# Mutating an antibody Fv against a plant receptor-like kinase

The target was a putative LRR receptor-like serine/threonine-protein kinase from Cinnamomum micranthum f. kanehirae.

Target sequence: MASEYGMGGEVSTFGDIYSYGILLLEMFIGKKPTDEIFTGSLSLHQFAKLALPERVMEIVDQKLLSVEAEALNKSQTSRNAESKLEMCLISTFKVGVACSMISIKDRLAIEDAMVEMLRIRNSYLGVAIHERNN

Starting Fv, with heavy (HC) and light (LC) chains each numbered sequentially: VH: EVKLVESGGGLVQPGGSRKLSCAASGFTFDDYNMAWVRQAPGKGPEWVAFISRTSDNKYYADTVTGRFTISRENAKNTLYLEMSSLRSEDTAMYYCARLGRPYIGGLVIAYWGQGTSVTVSS VL: DVVMTQTPLSLPVSLGDQASISCRSSQSLLFPNGINYLHWYLQKPGQSPKLLIYKASNRASGVPDRFSGSGSGTDFTLKISRVEAEDLGVYFCSQDLQIIGTFGGGTKLEIK

A model of the two together, with the target as the first chain:
């Protein structure tokens, strides 16, 4: 769904790794970087960074979580599948934060972002394929 | 029926050491972040230490940093607290704590053990 | 550290009365996601604490609806609409906005 769209297939089409990082965070948090809550020193980047790793599930777009929770319930997925969803989201937020660092020299390189997002996607698809085959 | 059973408390001289254990049952231990919380007589509880499911993240109260070490053995469903350089201020009931699932708050203490008493006195 | 201040220290009531307990924090507990990371626990005599209210206003499983939590930022209130004997004990508020959280000093709910 939206998470698969953002996990790897679009990295190569961005001309700016910073913009890709911000888009990742926007997609999974459900808040635009211009959202009114982002005032003063609080930005979408900092919001995600402050939540990592222990509060990611509390800032991820709750509409997205509701859709994923219903899909998992319909397939009767285990608690292990829920834990892997959480880990995949944490890893995705880490990529988004690493791509959107203020200093260009600190940013994750586009090639490394591609590798990491494919790794995250394959881990997520592995969980989904396993649950379907059961 | 979540059960958390602490052991290893007792009387210790100042500067001494203790290792507390918490035997967990009634739930999948590997799925939960865990913590130690202590309560001195007549006082409110105090967070001591946190450990993530995989032990990759550990956090300590400033009052115990450098003296206490939290660890877990997921294969044995056991949480530990190694305490060294004990002081009279460490005298308390020590509780094993299972934290909540991510959607409930993640760090809220959903279950408390019965506690084991540590008394630091000369 | 975030200091948690509870008032009153002791709250004598008659059974059936409403009770109200205040908790104030030295810093706002409101995270930018709109959640207040403030929790309430009840410790009955001779027992370990048990979770009562989480995230300011959500009742834990099995907690009667006569308990309600409210407030935001730095000021929070726990209300008991009709005190029953099983409600007696010490109430603690707690914050975990930071991973290592802090607790209030407690409010003892007791019979007049």
């Amino acid at each position: 769904m939206a998470s698969e769209y953002g996990m790897g297939g679009e990295v190569s089409t961005f001309g700016d790794i910073y913009s890709y990082g911000i888009l990742l965070l926007e997609m999974f948090i459900g808040k635009k970087p211009t959202d009114e809550i982002f005032t003063g020193s609080l930005s979408l980047h900092q919001f995600a960074k402050l939540a990592l790793p222990e509060r990611v599930m509390e800032i991820v777009d709750q509409k997205l979580l509701s859709v994923e929770a219903e899909a998992l319930n319909k397939s009767q997925t285990s608690r292990n599948a829920e834990s892997k969803l959480e880990m995949c989201l944490i890893s995705t937020f880490k990529v988004g934060v690493a791509c959107s660092m203020i200093s260009i020299k600190d940013r994750l390189a586009i090639e490394d972002a591609m590798v990491e997002m494919l790794r995250i996607r394959n881990s997520y698809l592995g969980v989904a394929i396993h649950e379907r085959n059961n | 029926e979540v059960k958390l059973v602490e052991s290893g408390g007792g009387l210790v001289q100042p500067g001494g050491s203790r290792k507390l254990s918490c035997a967990a049952s009634g739930f999948t231990f590997d799925d939960y972040n865990m913590a130690w919380v202590r309560q001195a007589p007549g006082k409110g509880p105090e967070w001591v230490a946190f450990i993530s499911r995989t032990s990759d993240n550990k956090y300590y109260a400033d009052t115990v940093t450098g003296r206490f070490t939290i660890s877990r053995e997921n294969a044995k469903n056991t949480l530990y607290l190694e305490m060294s350089s004990l002081r009279s201020e460490d005298t308390a009931m020590y509780y094993c704590a299972r934290l909540g699932r991510p959607y409930i708050g993640g760090l809220v203490i959903a279950y408390w053990g019965q506690g084991t008493s540590v008394t630091v006195s000369s | 550290d975030v200091v948690m201040t509870q008032t009153p220290l002791s709250l004598p009531v008659s059974l059936g009365d409403q009770a109200s307990i205040s908790c104030r924090s030295s810093q706002s507990l409101l995270f930018p996601n709109g959640i207040n990371y403030l929790h309430w626990y009840l410790q009955k005599p001779g027992q370990s604490p048990k979770l009562l209210i989480y995230k300011a206003s959500n009742r834990a499983s099995g907690v009667p609806d006569r308990f309600s939590g409210s407030g935001s930022g730095t000021d929070f209130t726990l209300k008991i609409s009709r005190v029953e004997a099983e409600d007696l004990g010490v109430y603690f508020c707690s914050q975990d906005l930071q991973i290592i959280g802090t607790f209030g000093g407690g409010t003892k709910l007791e019979i007049k």

All structures described here were predicted by computer, and every outcome was calculated from the modelled interface rather than measured.

## 1. HC G105S

HC G105S, in CDR-H3, improved the modelled interface and became the running best. Neither glycine nor serine held a steady contact with the target. Elsewhere, HC R53 gained packing against target E86, while HC Y103 lost its packing against target L65. Serine restricts the backbone more than glycine and may have steadied the loop, but no direct contact explained the gain.

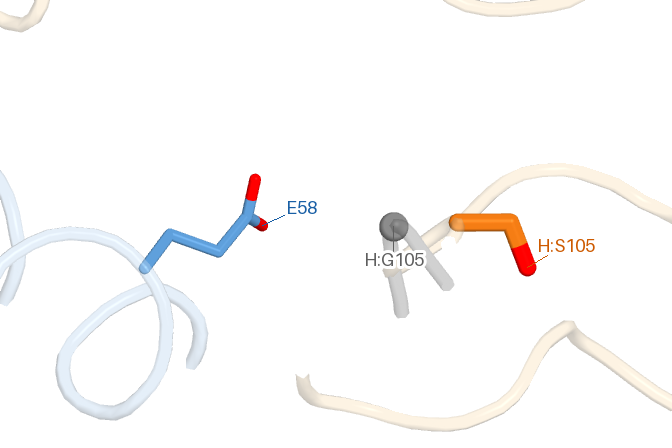
HC G105S beside target E58, with the old side chain in gray, the new one in orange and the target in blue. Each close-up shows one of several predicted models, with close polar atoms joined by dashes; the text follows the consensus of the predictions, so the two can differ.

## 2. HC D30P + HC N57A

With HC D30P + HC N57A, the modelled interface deteriorated, and the pair was dropped. HC N57 in CDR-H2 had hydrogen-bonded to target E54, whereas alanine, which has no polar side chain, only grazed it. HC R53 also lost its packing against target E86. Position 30 in CDR-H1 made no steady contact before or after. The missing hydrogen bond was a plausible cause, although proline could also have disturbed its loop.

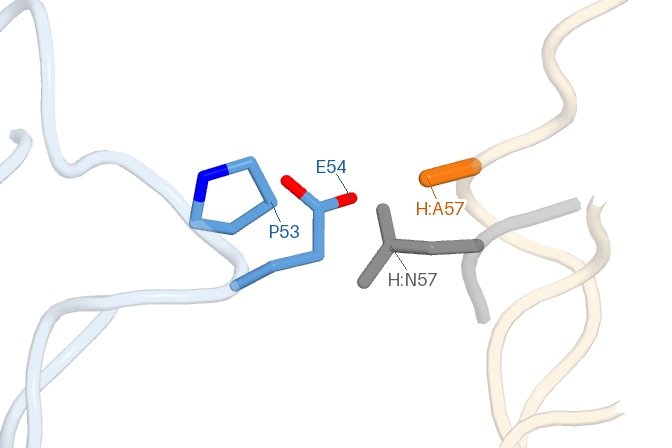
HC N57A with target P53 and E54.

## 3. LC Y37K

The modelled interface also deteriorated under LC Y37K, leaving the running best unchanged. This CDR-L1 tyrosine had packed against target R55 and E58 and hydrogen-bonded to the latter. Lysine formed a salt bridge with target E58 but brought a positive charge close to target R55, and LC K55 lost its own bridge to that glutamate. A neutral, hydrogen-bonding ring apparently suited these neighbouring opposite charges better than another cation.

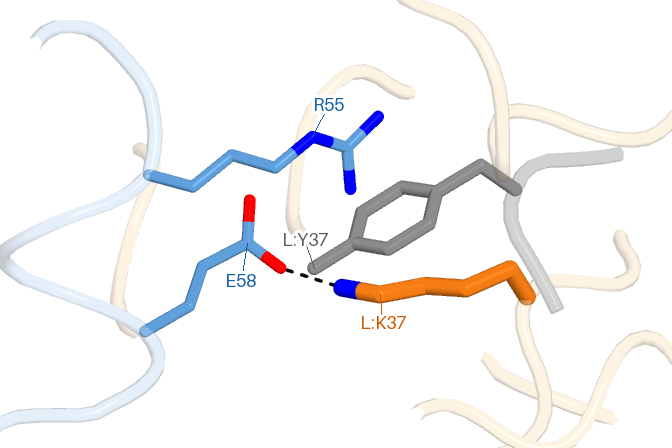
LC Y37K with target R55 and E58.

## 4. HC R53Y + HC N57Q

HC R53Y + HC N57Q, both in CDR-H2, caused a large deterioration in the modelled interface and was discarded. HC R53 had packed against target S83 and E86, forming a salt bridge with the glutamate, and HC N57 had hydrogen-bonded to target E54. The mutant could not be placed reliably, so its contacts were unknown. Tyrosine cannot supply arginine's charge, and glutamine's extra length may have misplaced the amide; either could have contributed.

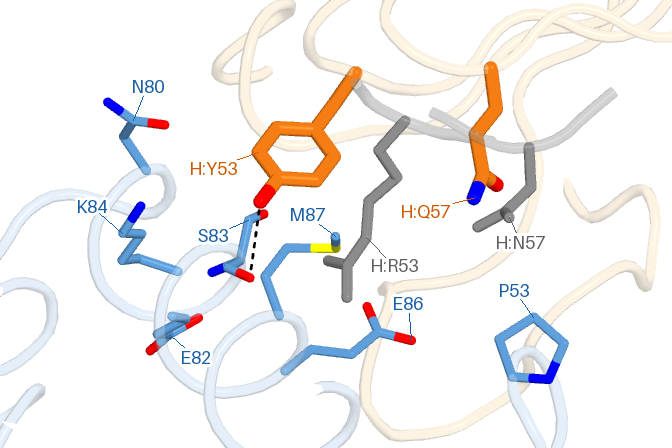
HC R53Y + HC N57Q with target P53, N80, E82, S83, K84, E86 and M87.

## 5. LC F31D + LC Y37Q

After LC F31D + LC Y37Q, the modelled interface deteriorated sharply, and the running best stood. LC F31 had rested on target L50 and A51, while LC Y37 had engaged target R55 and E58. Without these CDR-L1 rings, the prediction gave no trustworthy arrangement of the complex. Placing aspartate against a nonpolar patch was probably costly, but its effect could not be separated from the loss of the tyrosine.

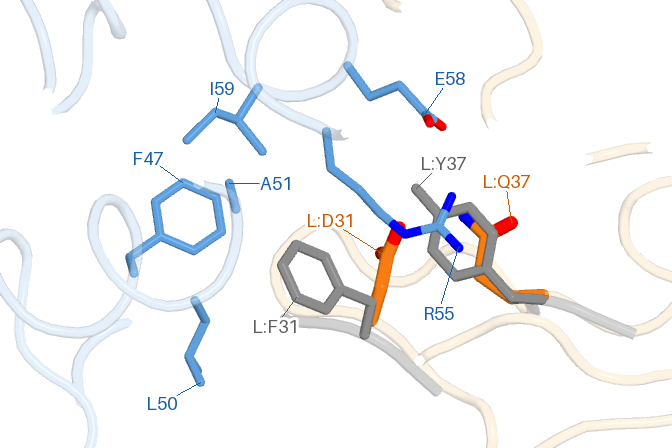
LC F31D + LC Y37Q laid onto the earlier design's pose, with target F47, L50, A51, R55, E58 and I59.

## 6. HC R101K + LC F31S

HC R101K + LC F31S made the modelled interface deteriorate and was not kept. HC R101 in CDR-H3 had formed a salt bridge with target E82, and LC F31 had covered target L50 and A51. Neither replacement held a steady contact, although LC Y37 gained a hydrogen bond to target R55. Lysine kept the charge but perhaps lacked arginine's reach and geometry, while serine offered little nonpolar surface.

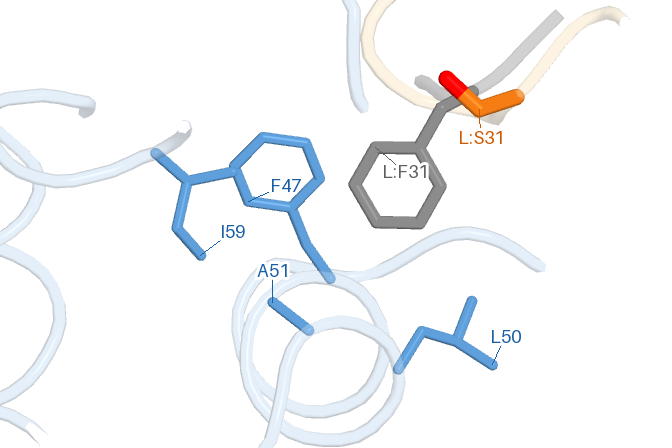
LC F31S with target F47, L50, A51 and I59.

## 7. HC S52Y + LC P32I

A severe deterioration of the modelled interface followed HC S52Y + LC P32I, so neither mutation was retained. HC S52 in CDR-H2 had only brushed target E54, while LC P32 in CDR-L1 had packed against target L42 and F47. The mutant's position on the target was uncertain. Tyrosine may have crowded a small space, or removing proline may have loosened a loop that fitted the hydrophobic patch.

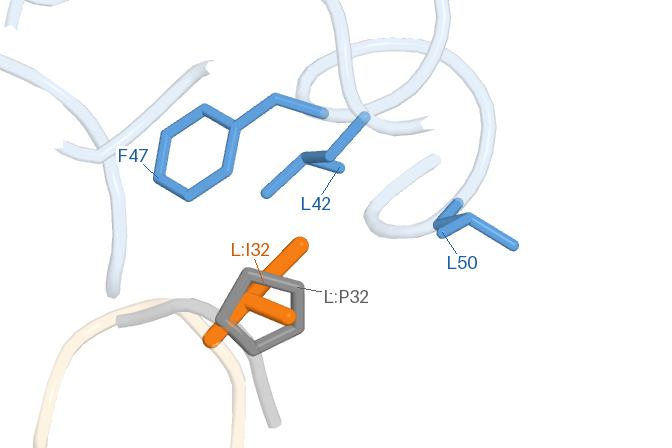
LC P32I with target L42, F47 and L50.

## 8. HC L107I + LC D96T

With HC L107I + LC D96T, the modelled interface improved, and both mutations joined HC G105S in the running best. Locally, contacts became sparser. The CDR-H3 leucine had packed against target E54 and R55, which isoleucine only skimmed. In CDR-L3, threonine kept the backbone hydrogen bond to target R55 but gave up aspartate's salt bridge.

Farther away, HC R53 gained packing and a salt bridge with target E82, although HC D31 also came near that like charge. A small shift across the interface may have outweighed the local losses, but neither mutation could be credited alone.

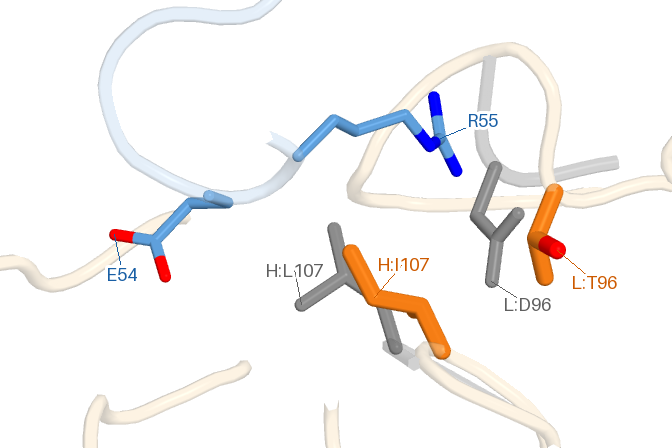
HC L107I + LC D96T with target E54 and R55.

## 9. HC F50I

HC F50I led to a deterioration of the modelled interface and was set aside. The CDR-H2 phenylalanine had packed against target E54, whereas isoleucine made no lasting contact. New contacts appeared elsewhere, including LC I35 against target E58, but HC D30 lost a salt bridge with target R79 and HC R53 lost packing against target E82. The broad ring probably supported the glutamate side chain in a way that a shorter, branched residue could not.

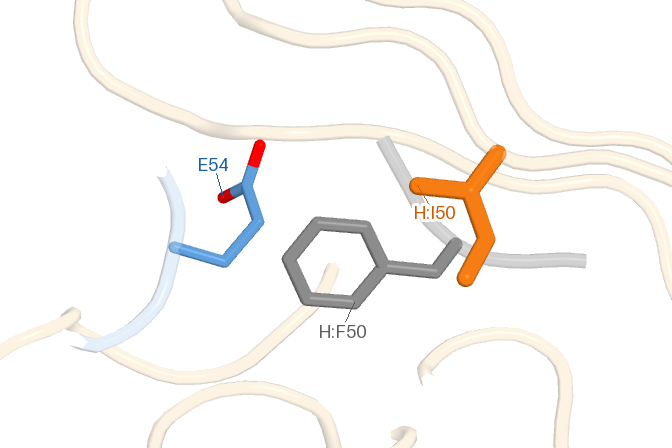
HC F50I with target E54.

## 10. HC G100L + LC N33L

The modelled interface improved under HC G100L + LC N33L, and this mutant became the running best. LC N33 in CDR-L1 had packed against target F47; leucine kept that contact and reached target I37 too, plausibly a better match for these hydrophobic residues. HC position 100 made no steady contact in either form.

Along CDR-H3, HC S105 gained a hydrogen bond to target E58 and HC I107 settled against target R55, while HC Y103 lost its contacts with target M57, L65 and E82. HC Y59 also gained a hydrogen bond to target E54. The benefit could have come from either mutation or both.

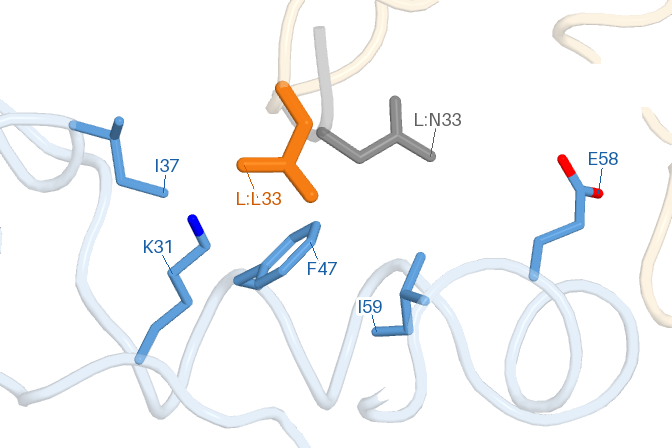
LC N33L with target K31, I37, F47, E58 and I59.

## 11. LC Y37F + LC T96V

LC Y37F + LC T96V made the modelled interface deteriorate greatly and was rejected. Each mutation removed a hydroxyl while roughly preserving shape, yet no dependable pose emerged. Phenylalanine could not reproduce the hydrogen bond from LC Y37 to target E58, a likely cost. The bond between LC T96 and target R55 involved the backbone, so any harm from valine may have been indirect.

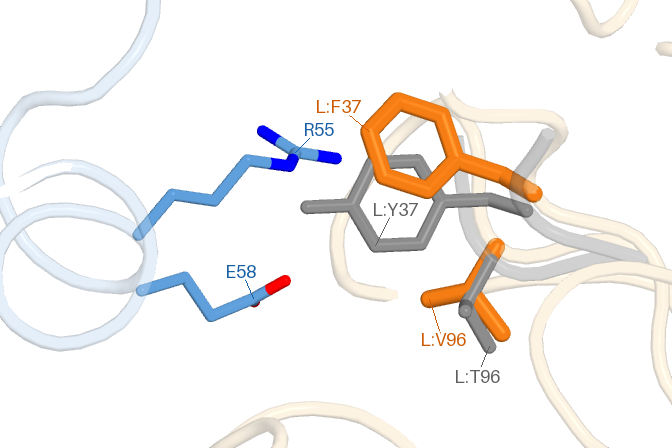
LC Y37F + LC T96V superimposed on the earlier design's pose, with target R55 and E58.

## 12. LC Q98D

LC Q98D left the modelled interface essentially unchanged and was not carried forward. Both glutamine and aspartate at this CDR-L3 position made only glancing contact with target R55. The added negative charge formed no salt bridge, suggesting that mere proximity to an arginine was not enough.

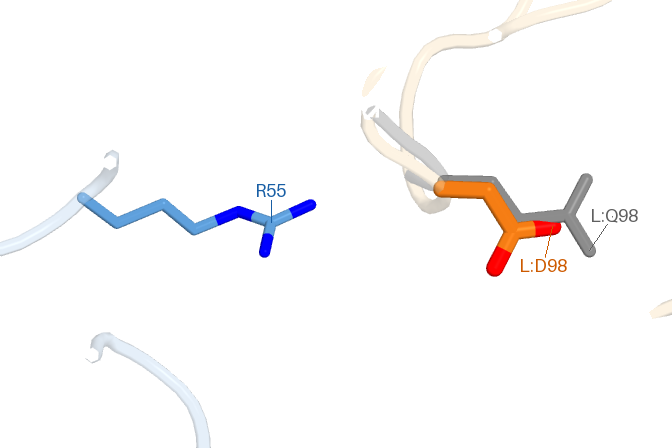
LC Q98D with target R55.

## 13. HC I107V + LC K55N

After HC I107V + LC K55N, the modelled interface deteriorated, and the running best was retained. HC I107 had packed against target R55, but valine only grazed target E54 and R55. In CDR-L2, the salt bridge from LC K55 to target E58 gave way to a marginal asparagine contact. Reduced packing, lost charge pairing or both could have accounted for the result.

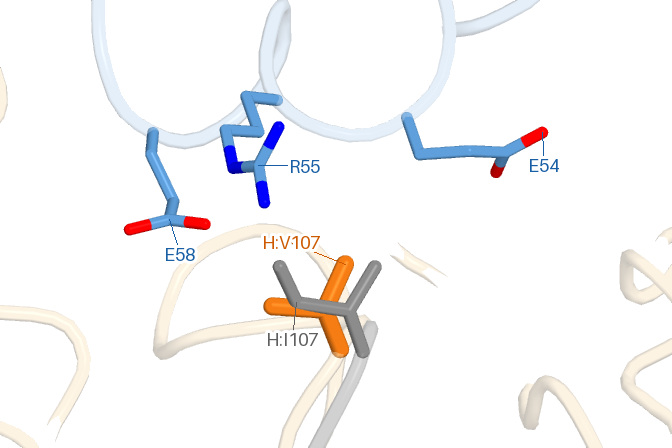
HC I107V with target E54, R55 and E58.

## 14. HC N33V + HC P102D

HC N33V + HC P102D brought a steep deterioration in the modelled interface and was dropped. HC N33 in CDR-H1 had scarcely met target E54, whereas HC P102 in CDR-H3 had packed against target M57. The mutant could not be positioned with confidence. Aspartate removed proline's rigidity and added negative charge near an acidic surface, a plausible penalty, though valine's share remained unknown.

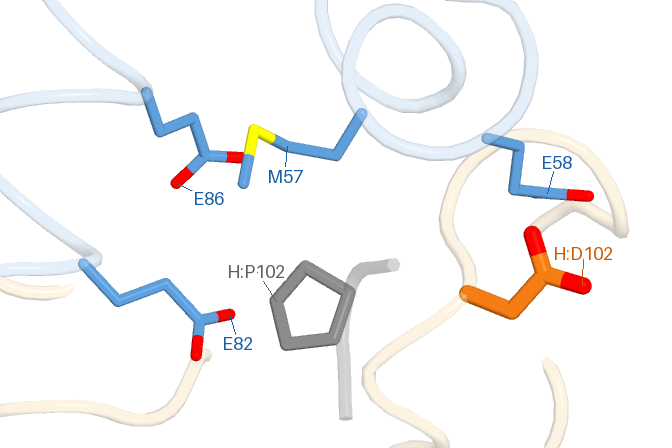
HC P102D laid onto the earlier design's pose, with target M57, E58, E82 and E86.

## 15. HC R101Q

With HC R101Q alone, the modelled interface deteriorated drastically, so the arginine stayed. It had formed a salt bridge with target E82, and the neutral glutamine mutant yielded no reliable complex. Since lysine had also failed to hold this contact in mutant 6, the position appeared to need both a positive charge and arginine's length or shape.

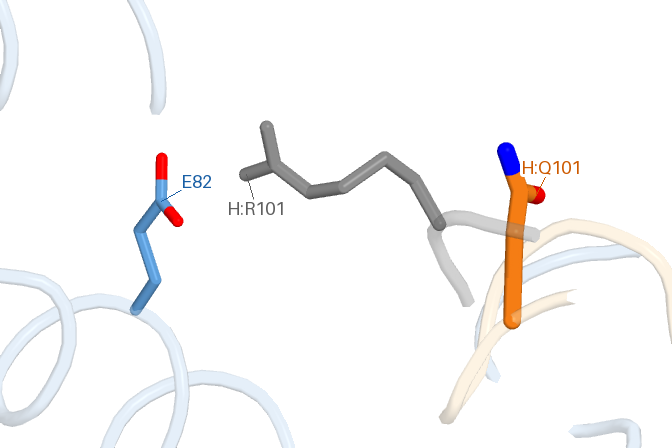
HC R101Q with target E82.

## 16. LC I99V

The modelled interface held about level with LC I99V, and the running best kept isoleucine. Both side chains packed against target E54 from CDR-L3, although LC F31 lost its contact with target A51 in the mutant. Isoleucine's extra carbon seemed to matter little here.

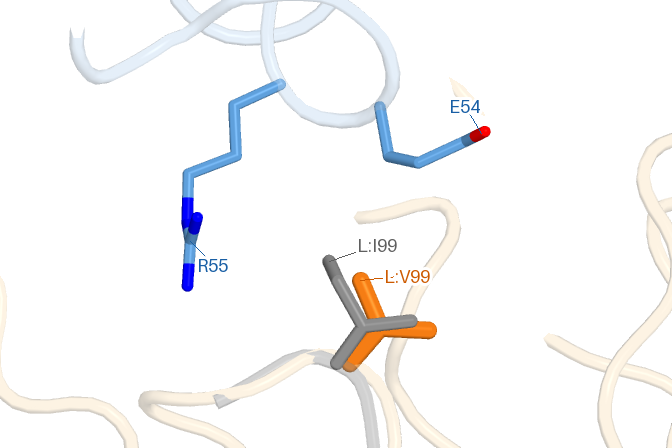
LC I99V with target E54 and R55.

## 17. LC F31Q

LC F31Q produced a large deterioration of the modelled interface and was not adopted. The ring had packed against target F47, L50, A51 and R55, while glutamine held no steady contact. LC L33 gained packing against target I59, but HC R53 lost its packing and salt bridge with target E82, and HC T54 left target M87. These distant losses suggested that the phenylalanine helped to seat the whole Fv.

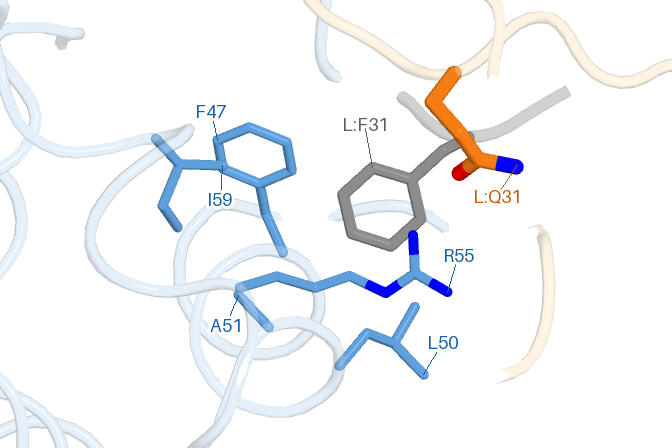
LC F31Q with target F47, L50, A51, R55 and I59.

## The final design and what the target favors

The overall best was mutant 10, carrying HC G100L + HC G105S + HC L107I + LC N33L + LC D96T. Its modelled interface was far better than that of the starting design and was predicted with moderate confidence.

Final sequence: VH: EVKLVESGGGLVQPGGSRKLSCAASGFTFDDYNMAWVRQAPGKGPEWVAFISRTSDNKYYADTVTGRFTISRENAKNTLYLEMSSLRSEDTAMYYCARLLRPYISGIVIAYWGQGTSVTVSS VL: DVVMTQTPLSLPVSLGDQASISCRSSQSLLFPLGINYLHWYLQKPGQSPKLLIYKASNRASGVPDRFSGSGSGTDFTLKISRVEAEDLGVYFCSQTLQIIGTFGGGTKLEIK

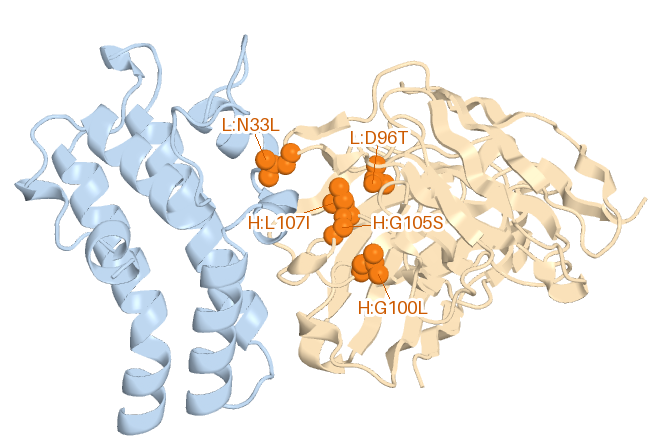
The whole final complex, with the target in pale blue, the binder in pale orange and side chains that differ from the start as orange spheres.

Over the hydrophobic patch of target I37, L42, F47, L50 and A51, the predictions favored a nonpolar CDR-L1 built from LC F31, P32 and L33. The evidence was clearest for the phenylalanine, since every mutant with a polar or charged replacement fared worse. Opposite target E82 and E86, they favored arginines at HC 101 and HC 53, although only the former was tested alone.

Around target E54, R55, M57 and E58, the preferred chemistry was mixed: an aromatic ring at HC 50, a hydrogen-bonding tyrosine at LC 37 and, on the weaker evidence of paired mutations, asparagine at HC 57, proline at HC 102, isoleucine at HC 107 and lysine at LC 55. Serine was favored over glycine at HC 105, while LC 98 and LC 99 tolerated the substitutions tried.

The predictions argued against trading the interface's aromatic rings for smaller or polar residues, placing positive charge beside target R55, and removing the basic side chains that paired with the target's glutamates.